The target was a HEAT repeat domain-containing protein from Nitrospirales.

Target sequence: MYIKTDPKNSEGSSRTLLFHQDPDIRLDAALQLGGDTNRIADQRLALEALTTALEDPCSTVQEAVLQSLMRMSVKNG

Starting nanobody, numbered sequentially rather than by an antibody scheme: QVQLQESGGGLVQAGGSLRLSCAVSGISSSNPTMYWYRQAPGKQRELVAIIFFDDIIEYADSAKGRFTISRDNTKNTVYLQMDNLKPEDTAVYYCNALVDLVHYWGQGTQVTVSS

This is the structural model for those sequences.
Amino acid sequence: MYIKTDPKNSEGSSRTLLFHQDPDIRLDAALQLGGDTNRIADQRLALEALTTALEDPCSTVQEAVLQSLMRMSVKNG
Amino acid sequence: QVQLQESGGGLVQAGGSLRLSCAVSGISSSNPTMYWYRQAPGKQRELVAIIFFDDIIEYADSAKGRFTISRDNTKNTVYLQMDNLKPEDTAVYYCNALVDLVHYWGQGTQVTVSS
């Protein structure tokens, strides 16, 4: 389902995760950051946004942030 | 040690402007991602603006059009220019640097906007 939000690239998803007031939309952004990108600059942007969002007040957003961080760390191996 | 020191806060009339500065020391990299947060009494700390390592800039909706984040890498300093200030902007403003995925915080500088 498409929802009118910020763009669905790493910059747009990072902005959405860090600033959007709706936790369901922040959750979607967190998941997209974890599944997004072969580019090194986008990977760093995503890691920084996800790391910043570990303190999100919503527990389901925090869980999505953790899932995405774990997905990105497996790509190391 | 990474250390951050904010300055430039103070008392200003509504509609006025302030420029906050954050001096960063103890870093070996030239372009850490930098943040401005603020916290009003009795409220949660909120993110106001980001300048990422690659100079992508993002703002909270409350700051868009009024606040401008920038940096001068020759001085290892990040700025927050705040224009058209409102009483609801009253808060302690904190800078934050993300270095090796660790957040480092300044001590904060008080901004008070009177009506």

All structures and binding outcomes here were computed, and none was checked by experiment.

## Candidate 1: p.Asn31Gly

The CDR1 substitution p.Asn31Gly left predicted affinity about level with that of the starting design, which served as the reference. Asn31 had only grazed the target's Arg44, and glycine made no lasting contact. So marginal an interaction appeared to be worth little, and the reference stayed as it was.

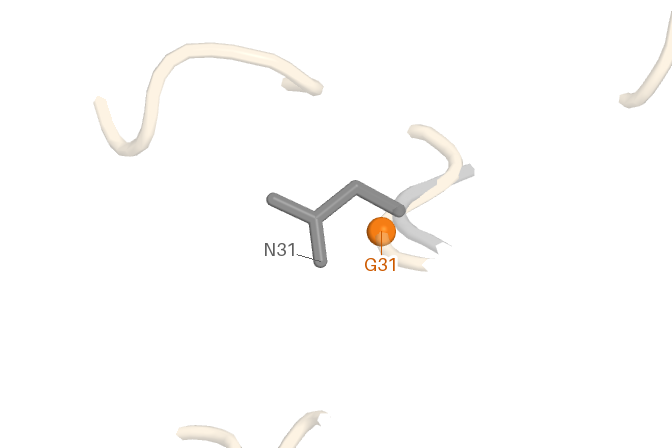
Close-up of p.Asn31Gly, with the old side chain in gray and the new residue in orange; target residues are blue in the close-ups, though none is near enough to draw here. Dashes in these pictures mark polar contacts in a single prediction; only those that persist from model to model count as bonds in the text.

## Candidate 2: p.Glu58Arg

With p.Glu58Arg in CDR2, predicted affinity was far lower. Glu58 had lain against the target's Arg15 and formed a salt bridge with it, while sitting near the like charge of the target's Glu11. The arginine variant could not be placed confidently on the target and was discarded. A long, positive side chain beside Arg15 plausibly caused more repulsion than any attraction to Glu11 could offset.

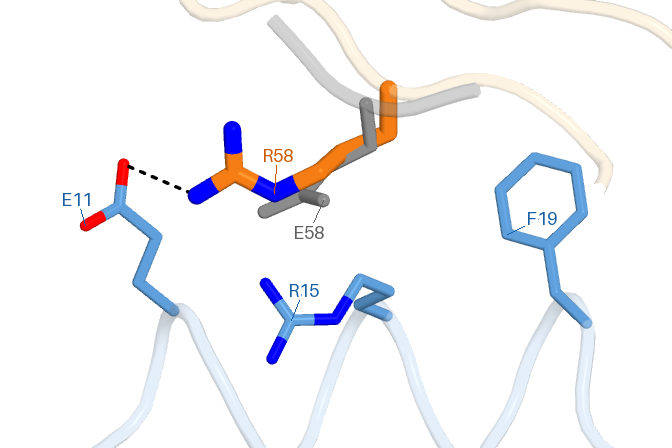
The p.Glu58Arg substitution with target residues Glu11, Arg15 and Phe19.

## Candidate 3: p.Phe52Pro

Also in CDR2, p.Phe52Pro was expected to reduce affinity sharply. Phe52 had rested against the target's Leu45, and with proline no reliable binding arrangement emerged. Proline removed the aromatic ring and restricted the backbone, so it may have cost both a hydrophobic contact and the shape of the loop. Phenylalanine stayed.

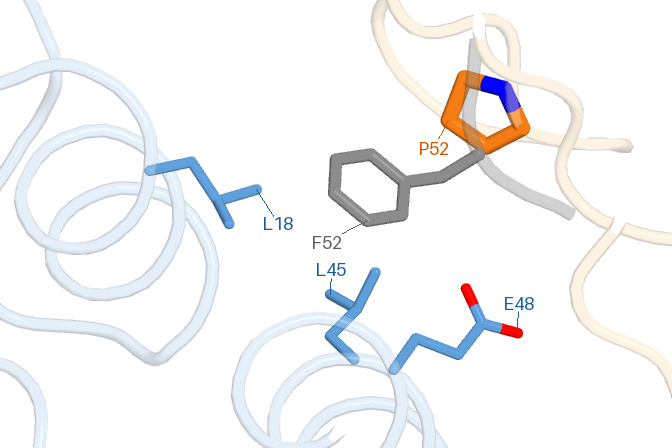
The p.Phe52Pro substitution with target residues Leu18, Leu45 and Glu48.

## Candidate 4: p.Phe53Tyr

The candidate carrying p.Phe53Tyr in CDR2 was expected to be a weaker binder and was set aside. Phe53 had nestled against the target's Ala41, Arg44, Leu45 and Glu48. Tyrosine kept the packing with Arg44 and Glu48 and hydrogen-bonded to the backbone of Ala41, but lost Leu45. Elsewhere, the binder's Glu58 no longer sat close to the target's Glu11. The new hydrogen bond apparently did not repay the lost hydrophobic contact.

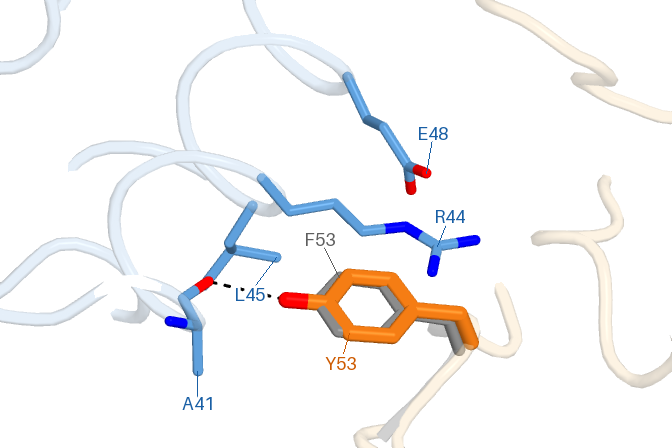
The p.Phe53Tyr substitution with target residues Ala41, Arg44, Leu45 and Glu48.

## Candidate 5: p.Leu101Ser

Predicted affinity decreased steeply with p.Leu101Ser in CDR3, so the reference held. Leu101 had only brushed the target's Leu47, Glu48 and Thr51, yet the serine variant gave no trustworthy model of the complex. Such light contacts did not explain the size of the loss, although leucine may have sheltered part of the interface or supported its own loop.

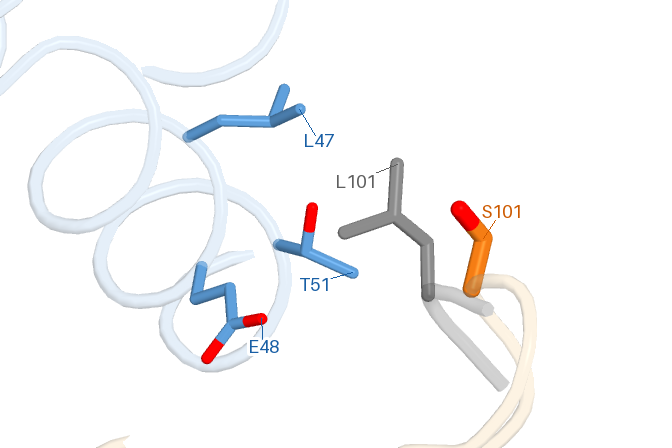
The p.Leu101Ser substitution with target residues Leu47, Glu48 and Thr51.

## Candidate 6: p.Asp54Asn

The CDR2 substitution p.Asp54Asn was expected to enhance affinity, and this candidate became the reference. Neither aspartate nor asparagine made a persistent contact with the target. Nearby, the binder's Phe53 lost its contact with the target's Ala41, and the binder's Glu58 was no longer close to the target's Glu11.

Direct contacts did not account for the gain. One possibility is that removing a negative charge from an acidic loop eased its approach to a surface bearing Glu11 and Glu48.

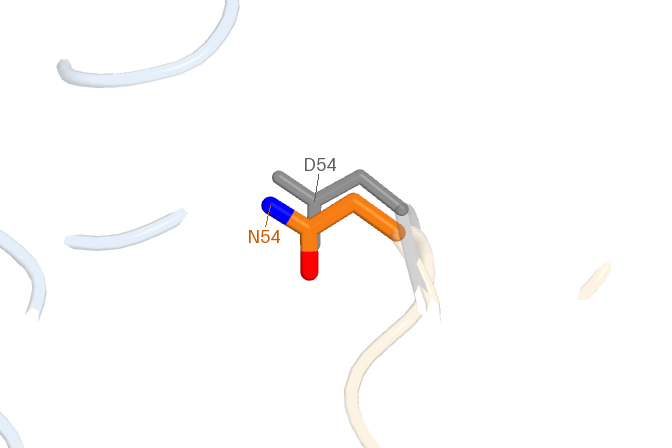
The p.Asp54Asn substitution, with no target residue near enough to draw.

## Candidate 7: p.Leu101Asn

On the new reference, p.Leu101Asn in CDR3 gave lower predicted affinity and was not kept. In this background Leu101 sat firmly against the target's Leu47, whereas asparagine scarcely reached it. The binder's Glu58 was also back near the target's Glu11. A polar amide was probably a poor replacement in a contact between two leucines.

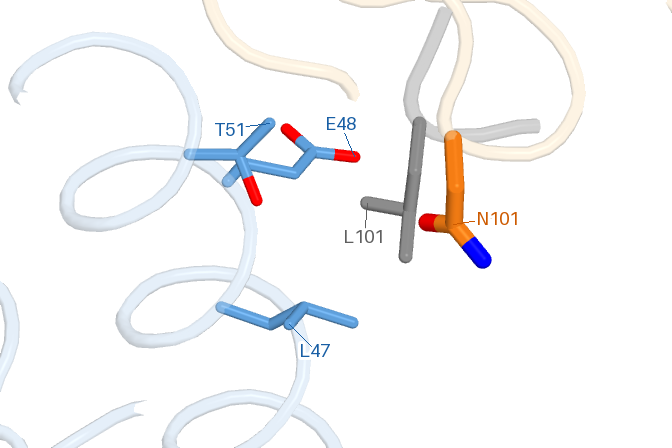
The p.Leu101Asn substitution with target residues Leu47, Glu48 and Thr51.

## Candidate 8: p.Leu101Ser

Tried again, now with Asn54 in the binder, p.Leu101Ser was expected to reduce affinity. The contact with the target's Leu47 disappeared, and serine only skimmed the target's Thr51. The penalty was less severe than on the starting design, but both polar replacements suggested that this position needed a sizeable hydrophobic side chain. Leucine remained.

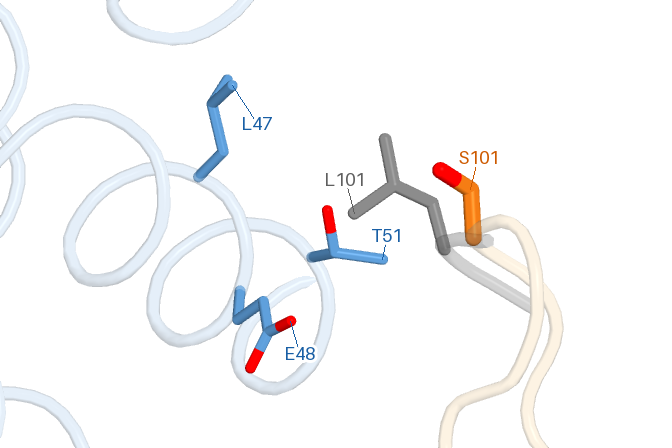
The p.Leu101Ser substitution beside the target's Leu47, Glu48 and Thr51.

## Candidate 9: p.Glu58Gln

Predicted affinity increased with p.Glu58Gln in CDR2, which joined Asn54 in the reference. Glu58 had lain against the target's Arg15 and Phe19, with a salt bridge to Arg15. Glutamine gave up the salt bridge and the Phe19 contact but stayed against Arg15, and it formed hydrogen bonds to the target's Ser14 and the backbone of Glu11.

Unlike a carboxylate, an amide can donate hydrogen bonds, and it carries no charge to repel either Glu11 or Arg15. That likely made glutamine a better fit than glutamate or arginine. It also suggested that losing the salt bridge was not, by itself, what had hurt the arginine variant.

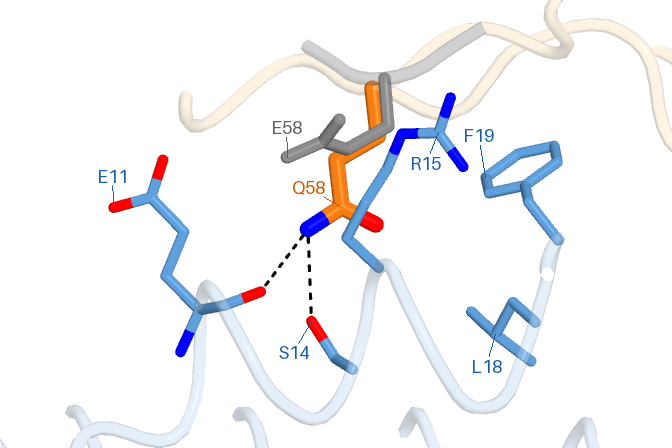
The p.Glu58Gln substitution with target residues Glu11, Ser14, Arg15, Leu18 and Phe19.

## Candidate 10: p.Phe52Trp

With p.Phe52Trp in CDR2, the nanobody was expected to be a stronger binder, and it became the reference. Phenylalanine had engaged only the target's Leu45. Tryptophan kept that contact and extended to Ser14, Leu18, Glu48 and Ala49, bridging two helical stretches of the target. Its larger ring system seemed to fill space that phenylalanine had left open, a reading consistent with the poor showing of proline.

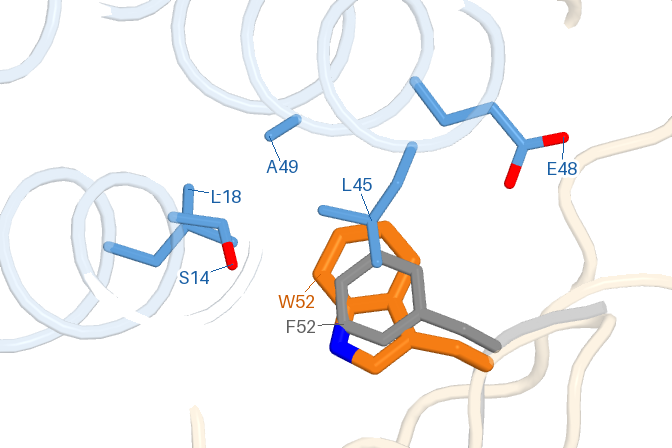
The p.Phe52Trp substitution with target residues Ser14, Leu18, Leu45, Glu48 and Ala49.

## Candidate 11: p.Pro32Thr

Predicted affinity was essentially unchanged by p.Pro32Thr in CDR1, which was not carried forward. Proline had made no stable target contact, and threonine just reached the target's Arg44. The binder's Asn31 gained hydrogen bonding to Arg44, including through the backbone, while its His103 lost the hydrogen bond to the target's Thr52. The gain and loss may have cancelled.

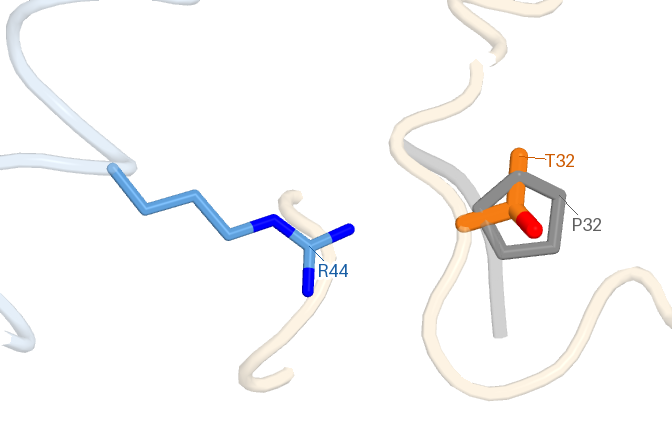
The p.Pro32Thr substitution with target residue Arg44.

## Candidate 12: p.Thr33Leu

One position along in CDR1, p.Thr33Leu made predicted affinity much lower and was rejected. Thr33 had hydrogen-bonded to the target's Glu48, whereas leucine could only lean against it. The binder's Phe53 also lost its contact with Glu48, and His103 lost its hydrogen bond to the target's Thr52. Replacing a small hydroxyl-bearing side chain with a bulkier hydrocarbon probably deprived the carboxylate of a partner and disturbed the surrounding fit.

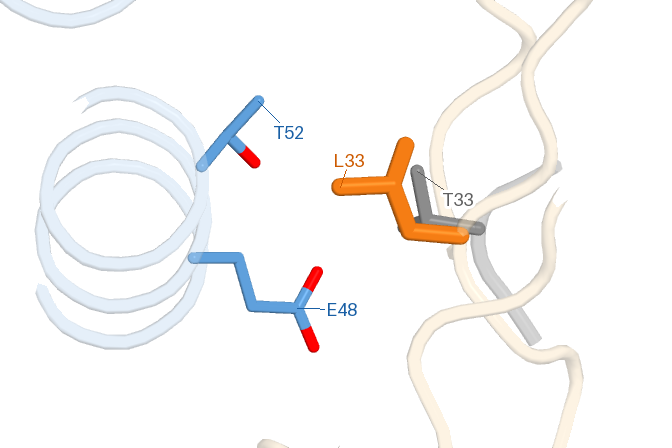
The p.Thr33Leu substitution with target residues Glu48 and Thr52.

## Candidate 13: p.Ile50Phe

The CDR2 substitution p.Ile50Phe was expected to reduce affinity greatly. Ile50 had rested on the target's Phe19, and phenylalanine reached Leu18 as well, while the binder's Leu101 gained contact with the target's Glu48. However, the binder's Trp52 lost its hold on Leu18 and Glu48, and Gln58 lost its hydrogen bond to the target's Ser14. The added ring seemed to compete with tryptophan for the same space. Isoleucine was retained.

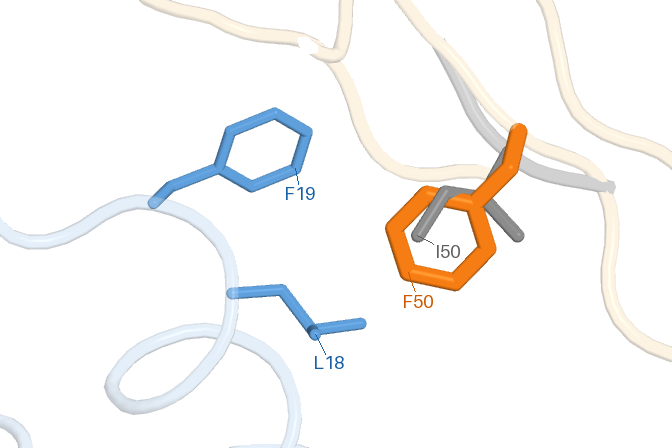
The p.Ile50Phe substitution with target residues Leu18 and Phe19.

## Candidate 14: p.Asp100Asn

In CDR3, p.Asp100Asn left predicted affinity about the same, and the reference stood. Neither side chain engaged the target consistently. The same chemical swap had helped at position 54, so any benefit from removing a negative charge appeared to depend on where it sat.

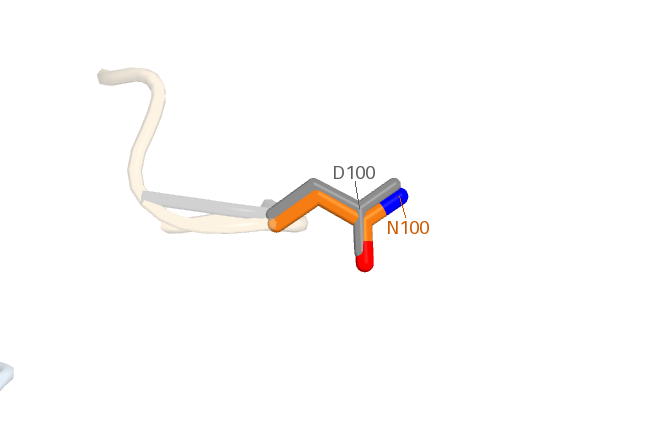
The p.Asp100Asn substitution, with no target residue close enough to show.

## Candidate 15: p.Asn31Gly

Repeated on the current reference, p.Asn31Gly in CDR1 again made no appreciable difference to predicted affinity and was not adopted. The faint contact with the target's Arg44 vanished, and the binder's Trp52 no longer lay against the target's Ser14. Neither contact seemed to contribute much.

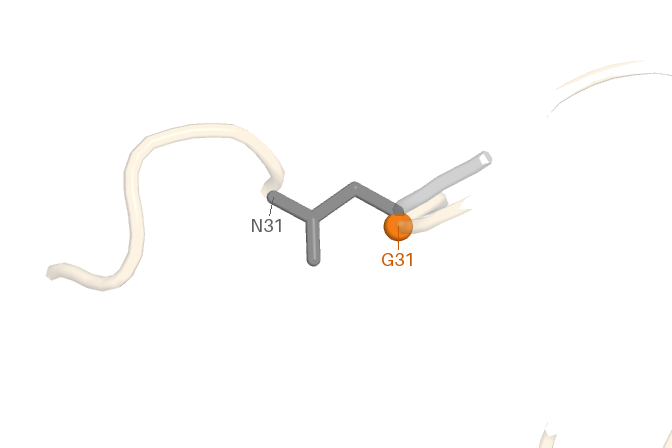
The p.Asn31Gly substitution, with no target residue within drawing range.

## Candidate 16: p.Tyr35Asn

Predicted affinity held roughly steady with p.Tyr35Asn in CDR1. Tyr35 had pressed against the target's Thr52 and hydrogen-bonded to it, while asparagine made no lasting contact. The binder's Leu101 gained contact with the target's Glu48, which may have compensated, or the tyrosine may have mattered less than its contacts implied. The reference kept Tyr35.

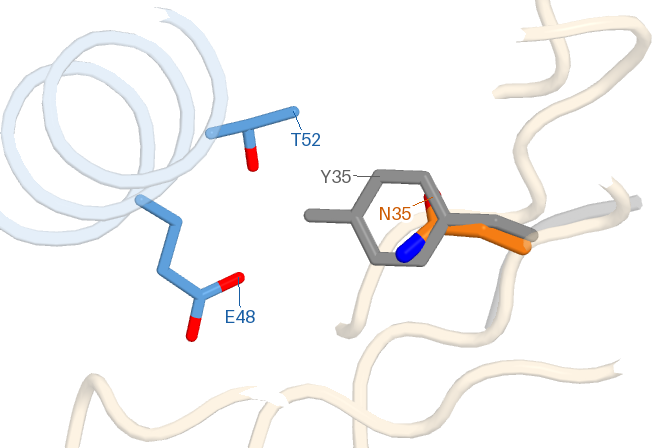
The p.Tyr35Asn substitution with target residues Glu48 and Thr52.

## Candidate 17: p.Tyr59Val

The candidate with p.Tyr59Val in CDR2 was expected to bind about as well as the reference and did not replace it. Both tyrosine and valine hydrogen-bonded to the target's Arg15 through their backbone, which probably explained why the side chain made so little difference.

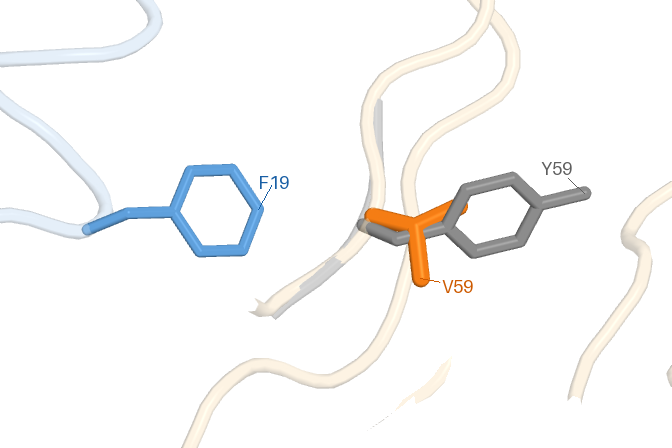
The p.Tyr59Val substitution with target residue Phe19.

## The resulting design

The best design overall was candidate 10, carrying p.Asp54Asn/p.Glu58Gln/p.Phe52Trp, all in CDR2. Its predicted affinity was far higher than that of the starting nanobody, and its interface was modelled with confidence.

Final sequence: QVQLQESGGGLVQAGGSLRLSCAVSGISSSNPTMYWYRQAPGKQRELVAIIWFNDIIQYADSAKGRFTISRDNTKNTVYLQMDNLKPEDTAVYYCNALVDLVHYWGQGTQVTVSS

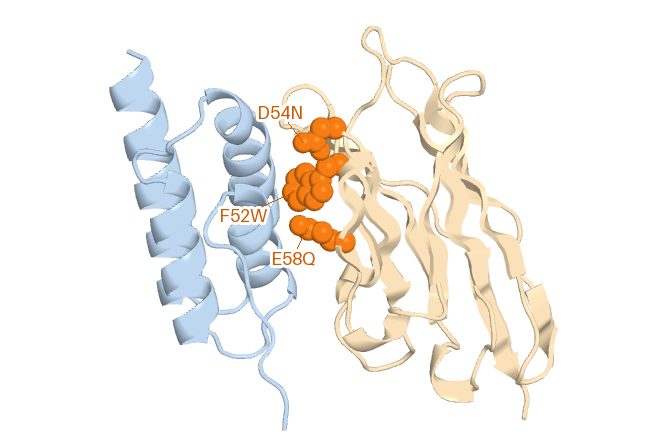
The whole final complex, with the target in pale blue, the binder in pale orange and the side chains that differ from the start as orange spheres.

## What the predictions favored

The predictions favored a hydrophobic center built around CDR2. Tryptophan suited binder position 52, where it spanned the target's Leu18 and Leu45. Phenylalanine was preferred to tyrosine at 53, against the target's Arg44, Leu45 and Glu48, and isoleucine to phenylalanine at 50, against Phe19. In CDR3, leucine at 101 suited the target's Leu47.

Around this center, the predictions favored neutral hydrogen-bonding side chains: threonine at 33 for the target's Glu48, and glutamine at 58 for its Ser14 and Glu11 backbone. Asparagine was preferred to aspartate at 54 despite making no steady contact. Binder positions 31, 32, 35, 59 and 100 tolerated the substitutions tried.

Other contacts came from positions that were never varied, so their preferences remained unknown. These included the binder's framework Leu47 and Ala60 against the target's Phe19, its Asp61 paired with the target's Arg15, and its His103 bonded to the target's Thr52.

The changes to avoid in the binder, by these predictions, were a positive charge at 58, proline at 52, a bulky nonpolar residue at 33, a polar residue at 101, an added hydroxyl at 53, and an aromatic ring at 50 alongside Trp52.